# Single-residue changes in a minibinder against Desulfobotulus FlgN

The chemical problem at this site on the FlgN protein of Desulfobotulus was to cover an extended helical surface of mixed character. Aliphatic and aromatic side chains lay among lysines, arginines and acidic residues, so a binder had to bury nonpolar surface without stranding charged groups. No experimental measurements were used, and all structures and binding outcomes here are computational predictions.

Target sequence: MTLTKELQGLYNEKIACFENLLSVLDKEADILKSGDVAPLWPLAEEKQKAAGAIMEVRERIKQVMVRAGRPLDVEAIHFQPQMLKDRLSHGEQADLEPFFLKTEDLGQQVRSAADANITYVSLCLDVVGEMMSVFMRPQKQAGYDRSRHMAGTGNGYVNRRV

Starting minibinder, 67 residues: MADDRLDEFLELYRRDNRSLREAREDITRSESDDGDGKDVRKVAKAFISLLPAKLDDEYIRALVDYF

Computed backbone of the complex, before any changes:
């Protein structure tokens, strides 16, 4: 199987992963609008699986390029299409151009859907955070006890407010 | 931002995901019908459901290769 044919097959898998991820992100948006967020838990597993599949495709692209004597010296999480394109001939790039354009289009759609959901979840978290601050507001300042501590050196605990 | 931040986020995400699920289950089991207690648990349950969803979406956004 030629390098171009192997890469085309892997890009078809990547396209399917992006289409699946868009479907999952659409389901998330519906759940967020419903006002009942309990279904987000089973959806989280679908998202993690879809993201893992994309990472697996990236790793297989790296392996194909190693076998072709053109290794990509990059971790899969940092993979960018230009790194692959820089290792291909003009003819190979031309053969893959439709796949590059399709994945770019789908990638932009995934980013847009993720951005929209992040924005909506962030607004929900802001509301929840306001409600938690009301319920957890101290009635009385924590006492300045007899013992004086120069507390706070190395205190890295995160406040769990929303 | 920097690759270090993404790697740190991914490590915390993997490490904390089980704990967040368990915490949500615990809050659900202890739910009561009294006023303030019910409201606090409902709010805490919403927070625990929403934060992982945001983290997952931020990971997905960072993962997508595009120009």
């Amino acid at each position: 199987m030629t390098l171009t044919k192997e890469l085309q097959g892997l890009y078809n898998e990547k396209i399917a992963c992006f289409e699946n991820l868009l479907s999952v992100l659409d389901k998330e948006a519906d759940i967020l609008k419903s006002g009942d967020v309990a279904p987000l838990w089973p959806l989280a597993e679908e998202k993690q699986k879809a993201a893992g599949a994309i990472m697996e495709v990236r790793e297989r692209i790296k392996q194909v390029m190693v076998r072709a004597g053109r290794p990509l010296d990059v971790e899969a999480i940092h993979f960018q299409p230009q790194m692959l394109k820089d290792r291909l001939s003009h003819g190979e790039q031309a053969d893959l151009e439709p796949f590059f354009l399709k994945t770019e289009d789908l990638g932009q759609q995934v980013r847009s859907a993720a951005d929209a959901n992040i924005t909506y979840v962030s607004l929900c978290l802001d509301v929840v955070g306001e409600m938690m601050s009301v319920f957890m507001r101290p009635q009385k300042q924590a006492g300045y006890d007899r013992s004086r501590h120069m507390a706070g050196t190395g205190n890295g605990y995160v406040n769990r407010r929303v | 931002m920097a690759d270090d931040r993404l790697d740190e986020f991914l490590e915390l995400y993997r490490r904390d995901n089980r704990s967040l699920r368990e915490a949500r289950e615990d809050i659900t089991r202890s739910e009561s019908d009294d006023g303030d207690g019910k409201d606090v648990r409902k709010v805490a349950k919403a927070f625990i459901s929403l934060l992982p969803a945001k983290l997952d979406d931020e990971y997905i956004r960072a993962l997508v290769d595009y120009f």

The binder's second helix supplied most of the starting interface, running from target Phe135 past Leu125, Ile118 and Lys47 to Arg58. Its first helix touched target Trp41 and Gln48. Each mutant carried one change to the binder and was compared with the running best, initially the starting design.

## p.Glu58Met

Our calculations indicated that p.Glu58Met was neutral toward complex formation, and it was not kept. Like the glutamate, methionine lay against target Ile118. The pose shifted and binder Lys54 gained a hydrogen bond to target Ser122, but a more hydrophobic neighbor for Ile118 brought no net benefit.

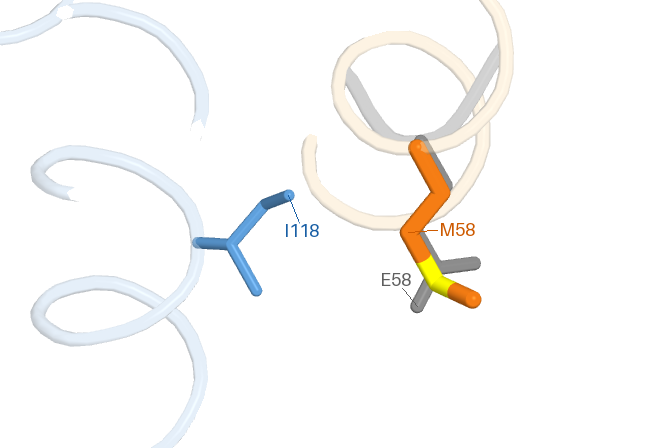
The p.Glu58Met change beside target Ile118, with the old side chain gray, the new one orange and target residues blue, as in all close-ups. In every panel, a dashed line is a polar contact in that particular model; only those that persist from model to model count as bonds in the text.

## p.Ile60Tyr

We judged p.Ile60Tyr a heavy loss for predicted binding and discarded it. Binder Ile60 had nestled against target Leu21 and Lys47, whereas the mutant could not be placed reliably on the target. A space suited to a compact aliphatic group probably could not hold a long phenolic ring.

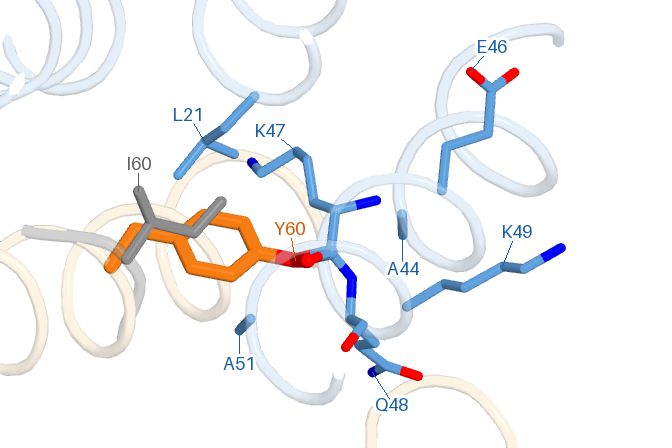
The p.Ile60Tyr change, with target residues including Leu21, Ala44, Lys47 and Ala51.

## p.Phe47Met

The p.Phe47Met change was flagged as probably leaving affinity unaltered, and phenylalanine stayed. The ring had spanned target Leu125, Val128 and Met132, of which methionine retained only Val128. Elsewhere, binder Phe67 reached target Phe18 and the backbone of binder Tyr66 hydrogen-bonded to target Arg58, while binder Arg21 left target Trp41. These gains and losses may have canceled.

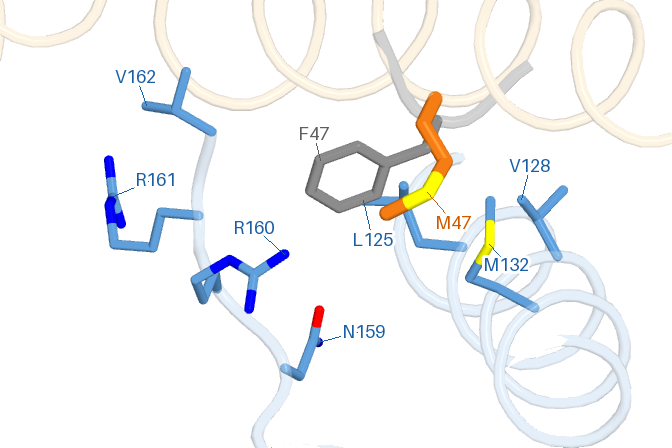
The p.Phe47Met change, with target residues including Leu125, Val128 and Met132.

## p.Asp57Trp

In our calculations p.Asp57Trp strongly disfavored complex formation and was rejected. Binder Asp57 had formed a salt bridge with target Lys47 and touched Ile118, although it also lay near the like charge of target Glu28. With tryptophan, no dependable arrangement of the complex emerged. Losing the ion pair and inserting a bulky indole presumably outweighed any relief from repulsion.

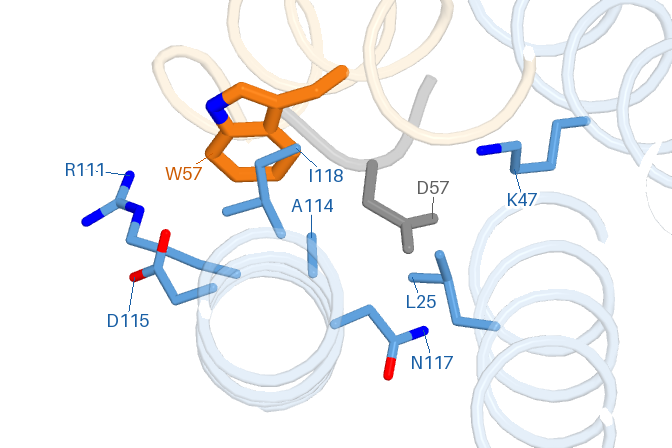
The p.Asp57Trp change, with target residues including Leu25, Lys47, Asp115 and Ile118.

## p.Ala53Gly

We counted p.Ala53Gly as a loss for predicted binding, and alanine was retained. The backbone of binder Ala53 had hydrogen-bonded to target Lys47, but the mutant's placement was uncertain. Glycine can make the same backbone bond, so the cost may have come from its greater flexibility and poorer support of a helix.

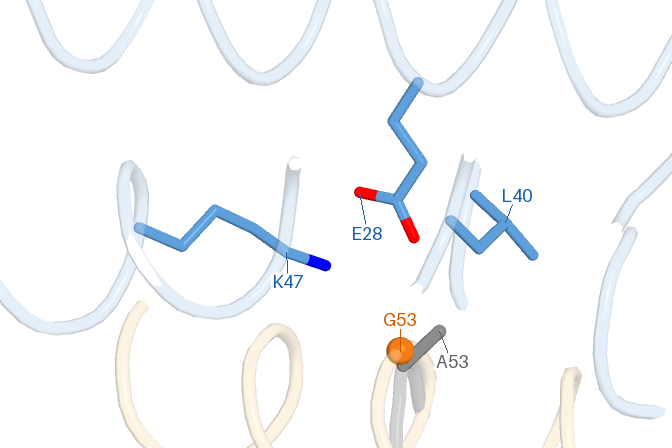
The p.Ala53Gly change, with target Glu28, Leu40 and Lys47.

## p.Asn17Arg

The p.Asn17Arg change was flagged for a predicted affinity gain and became the running best. Asparagine had only grazed target Gln48, and arginine did little more, brushing Ala44 as well. The clearer differences lay elsewhere along the first helix: binder Leu6 met target His78, binder Asp7 hydrogen-bonded to that histidine, and binder Arg21 formed a salt bridge with target Glu45. The long, flexible side chain may have helped seat this helix, since its own contacts hardly explained the gain.

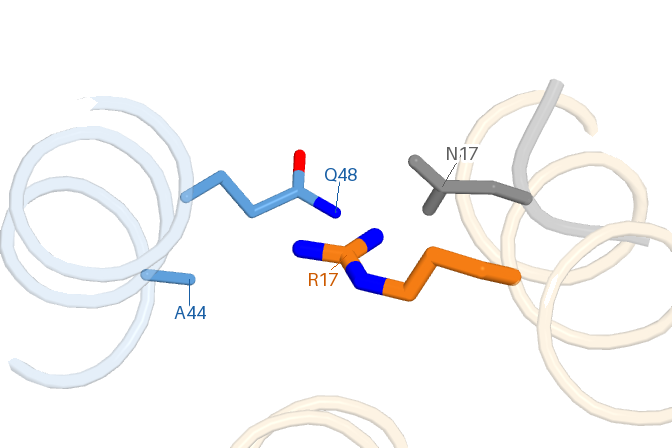
The p.Asn17Arg change near target Ala44 and Gln48, with the old binder superimposed on the new pose.

## p.Ile48Met

Calculations on p.Ile48Met, made in the new Arg17 background, indicated no effect on complex formation. Both side chains merely skimmed target Trp41, so methionine's extra reach apparently went unused. Binder Leu6 picked up target Ile77, but the running best stood.

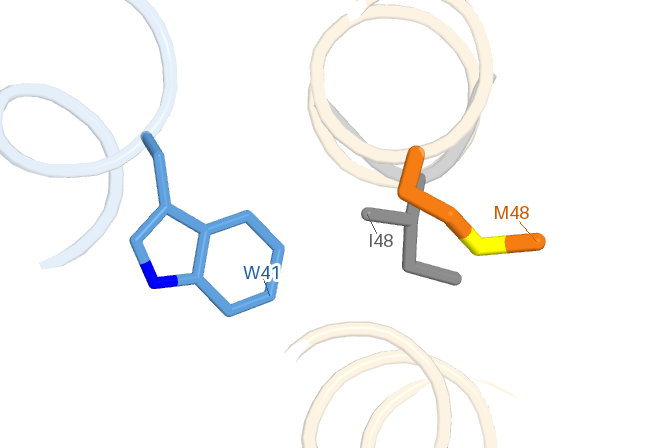
The p.Ile48Met change beside target Trp41.

## p.Arg24Tyr

We rated p.Arg24Tyr neutral for predicted binding and did not carry it forward. Tyrosine rested on target Trp41, as arginine had. Guanidinium groups and aromatic rings can both lie against an indole, which may explain why they were interchangeable here.

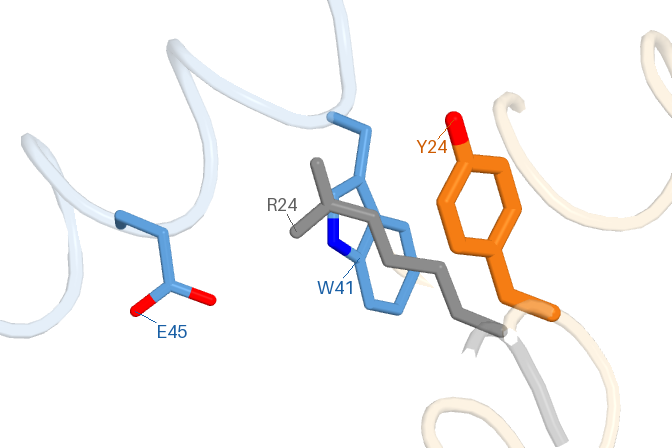
The p.Arg24Tyr change, with target Trp41 and Glu45.

## p.Pro52Tyr

The p.Pro52Tyr change was flagged for a large predicted affinity gain and joined Arg17 in the running best. Proline had touched target Trp41, and tyrosine kept that contact while extending to Ala44. Binder Leu50 also reached target Leu40, although the salt bridge from binder Arg21 to target Glu45 and the contact of binder Asp39 with target Phe135 were lost. The ring probably covered this nonpolar patch more fully, and replacing proline may also have regularized the second helix by restoring a backbone amide hydrogen.

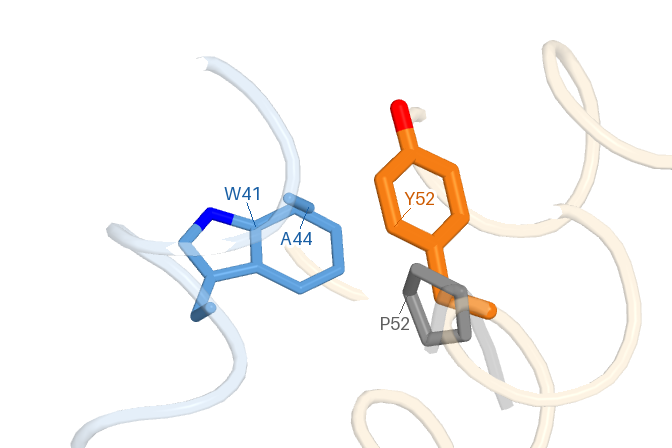
The p.Pro52Tyr change, with target Trp41 and Ala44.

## p.Tyr52Trp

Our calculations indicated that p.Tyr52Trp disfavored complex formation, so tyrosine remained. Tryptophan touched the same target residues, Trp41 and Ala44. Binder Arg17 even gained a salt bridge with target Glu45, while binder Ile48 and Ala53 met target Trp41 and Leu40, respectively. The contacts did not account for the decline; the wider indole may simply have fitted less well than a single ring.

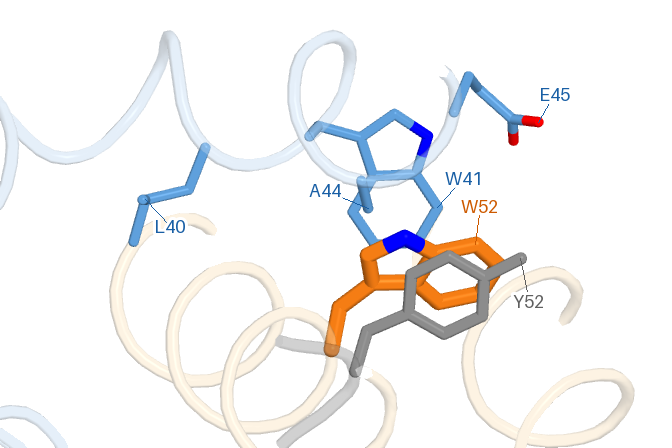
The p.Tyr52Trp change, with target Leu40, Trp41, Ala44 and Glu45.

## p.Ser49Thr

We considered p.Ser49Thr neutral for predicted binding and left it out. In the running best, serine made only glancing contact with target Leu40 and Trp41, and threonine, with its added methyl, engaged both more firmly. Binder Leu63 and Phe67 gained target Ile77 and Ala51, respectively, but binder Leu50 lost target Leu40. The methyl may thus have redistributed packing more than it added any.

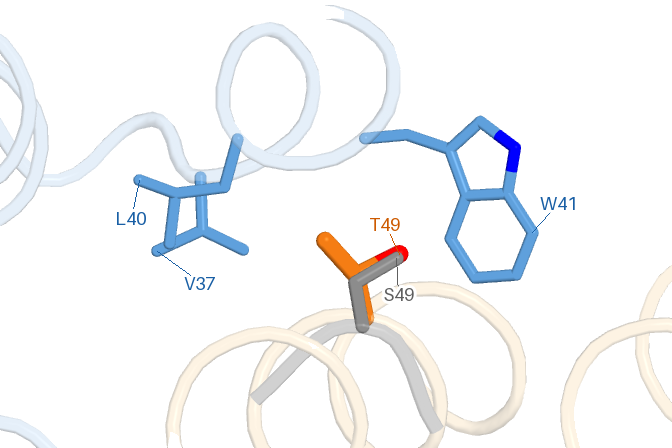
The p.Ser49Thr change, with target Val37, Leu40 and Trp41.

## p.Leu51Glu

For p.Leu51Glu, the prediction flagged no appreciable shift in affinity, and leucine was kept. Glutamate preserved the contact with target Leu125, perhaps through its methylenes while the carboxylate stayed in solvent. New contacts elsewhere, including a hydrogen bond from binder Asp56 to target Gln48, came with losses at binder Val64, Tyr66 and Phe67.

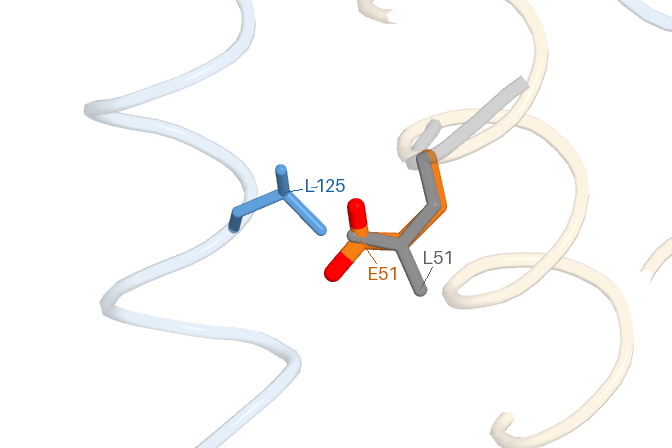
The p.Leu51Glu change beside target Leu125.

## p.Arg17Trp

According to our calculations, p.Arg17Trp strongly disfavored complex formation, and it was dropped. Binder Arg17 by then lay against target Gln48, as did the tryptophan, and binder Tyr52 and Asp56 gained hydrogen bonds to that glutamine. The contacts therefore offered no explanation. Given that arginine had also outperformed asparagine, this position may have preferred a long, flexible, cationic side chain to either a short amide or a rigid ring.

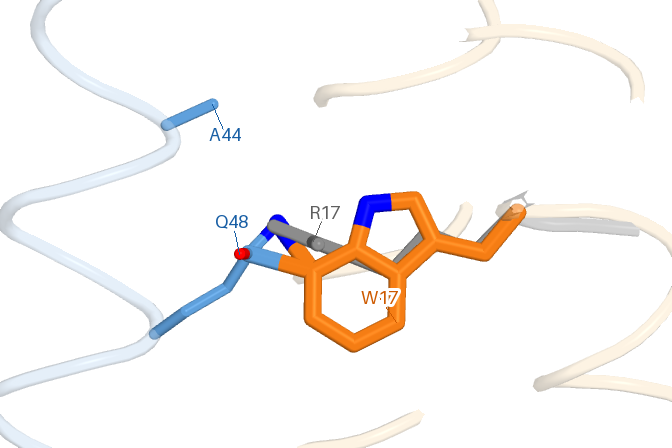
The p.Arg17Trp change, with target Ala44 and Gln48.

## p.Ala46Ile

We called p.Ala46Ile neutral for predicted binding, and it was not adopted. Alanine had scarcely reached target Val37, whereas isoleucine settled against target Val128, and binder Ala53 gained target Leu40. There was evidently room for a larger group, but binder Phe47 and Leu50 already covered Val128, which may have left little to gain.

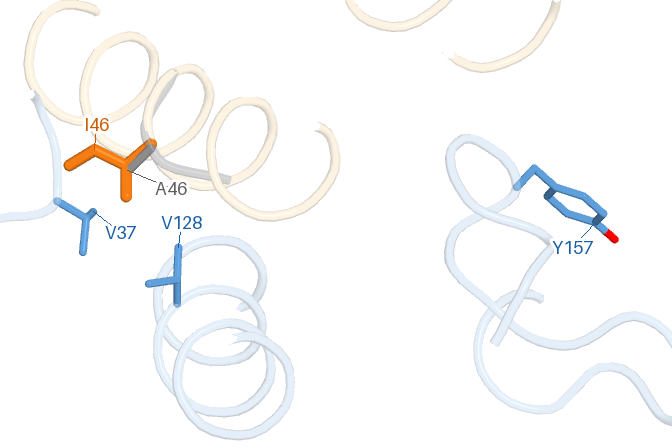
The p.Ala46Ile change, with target Val37, Val128 and Tyr157.

## p.Asp26Glu

The p.Asp26Glu change was flagged as having no predicted effect on affinity and was set aside. Neither acid made a persistent contact with the target. Adding a methylene while conserving charge, away from the interface, presumably altered little.

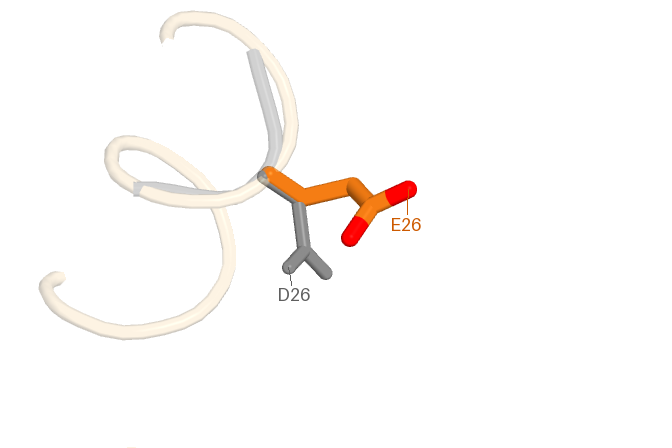
The p.Asp26Glu change, with no target residue close enough to be drawn.

## p.Phe67Met

Our calculations found p.Phe67Met neutral toward complex formation, and phenylalanine was retained. This C-terminal binder residue had touched target Phe18, Ile54 and Met55, with a backbone hydrogen bond to Lys14. Methionine kept Phe18 and Ile54 and lay along target Lys14 and Arg58, giving up Met55 and the hydrogen bond. The patch seemed to accept a flexible hydrophobic chain as readily as a ring.

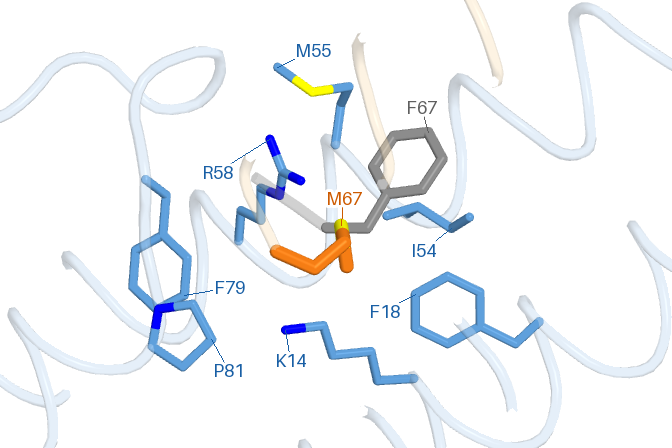
The p.Phe67Met change, with target residues including Lys14, Phe18, Ile54, Met55 and Arg58.

## p.Asp39Arg

We judged p.Asp39Arg neutral for predicted binding and did not keep it. Aspartate had been only marginally in contact with target Phe135, while arginine lay against the ring, and binder Ala53 again met target Leu40. A cation can interact favorably with an aromatic face, but at this edge of the interface it may have been too exposed to matter.

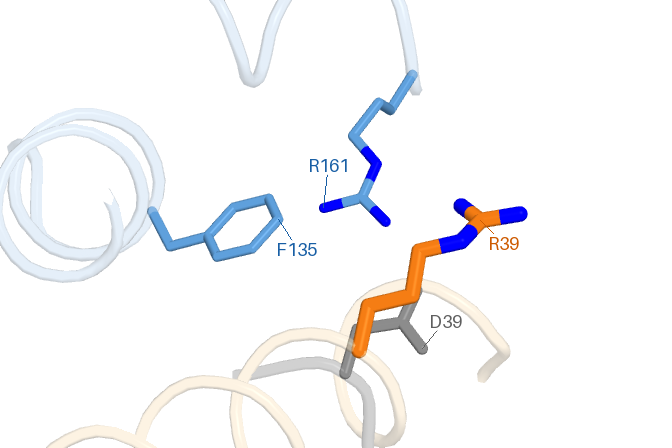
The p.Asp39Arg change, with target Phe135 and Arg161.

## p.Lys42Glu

No change in predicted affinity was flagged for p.Lys42Glu, and the running best was unaltered. Neither side chain held a lasting contact with the target, which probably explained the tolerance of charge reversal. The contact between binder Ala53 and target Leu40 reappeared, once more without an accompanying gain.

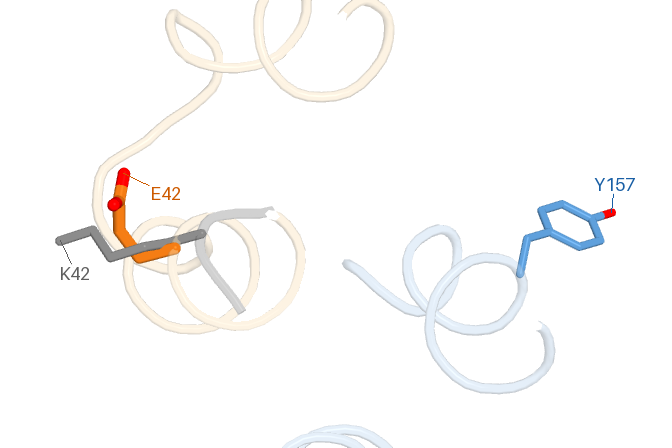
The p.Lys42Glu change, with target Tyr157.

## p.Asp7Glu

Our calculations indicated that p.Asp7Glu was neutral toward complex formation, and aspartate stayed. Binder Asp7 had hydrogen-bonded to target His78; the longer glutamate lost that bond and approached the like charge of target Glu75. Both differences looked unfavorable, so their lack of effect suggested that this peripheral polar contact contributed little.

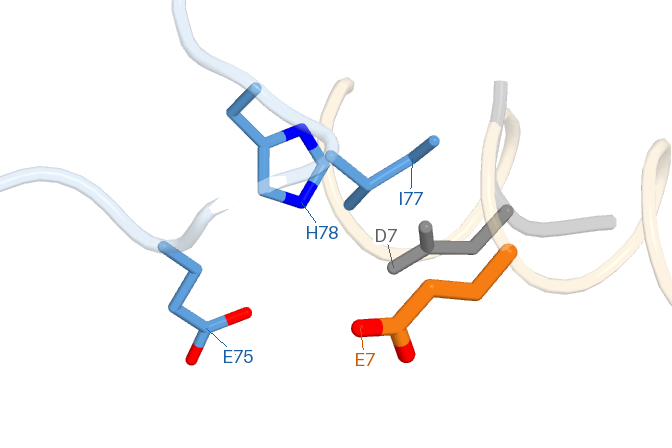
The p.Asp7Glu change, with target Glu75, Ile77 and His78.

## Final design

The best design overall was p.Asn17Arg/p.Pro52Tyr. It was predicted to bind far better than the starting design, and its interface was modeled with confidence.

Final sequence: MADDRLDEFLELYRRDRRSLREAREDITRSESDDGDGKDVRKVAKAFISLLYAKLDDEYIRALVDYF

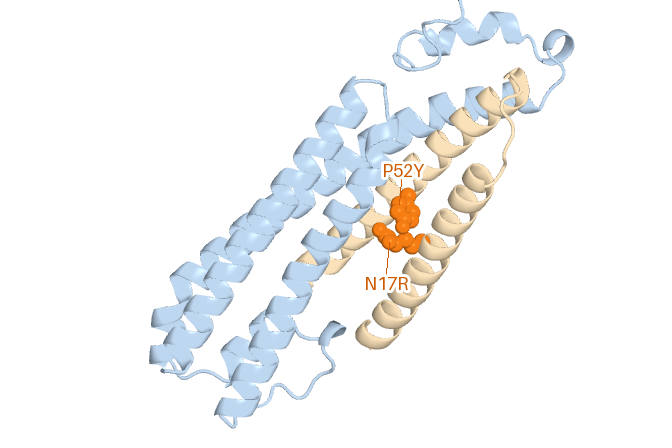
The whole final complex, with the target pale blue, the binder pale orange and the side chains that differ from the start as orange spheres.

## What the predictions favored at this site

The predictions favored a continuous nonpolar face on the binder's second helix. Binder Val40, Val43, Phe47 and Leu50 covered the target surface from Phe135 and Met132 to Leu125 and Leu40, while binder Val64 and Phe67 met target Val110 and Phe18, respectively. Methionine was tolerated at positions 47 and 67, and the other positions just named were not varied.

The clearest preferences lay around target Trp41, Ala44, Lys47 and Gln48. Binder position 52 favored tyrosine over both proline and tryptophan, and position 17 favored arginine over asparagine and tryptophan. Around target Lys47, the models preferred alanine at binder position 53, the salt-bridging aspartate at 57 and a compact isoleucine at 60, although only one alternative was tried at each. Salt bridges from binder Arg61 and Asp65 to target Asp115 and Arg111, respectively, were also present but untested.

The changes to avoid, on these predictions, were large aromatics at binder positions 17, 57 and 60, glycine at 53, and proline or tryptophan at 52. Charge reversals at peripheral positions 39 and 42 and modest additions of nonpolar surface at 46 and 49 made no appreciable difference, and extra contacts alone were a poor guide to predicted affinity.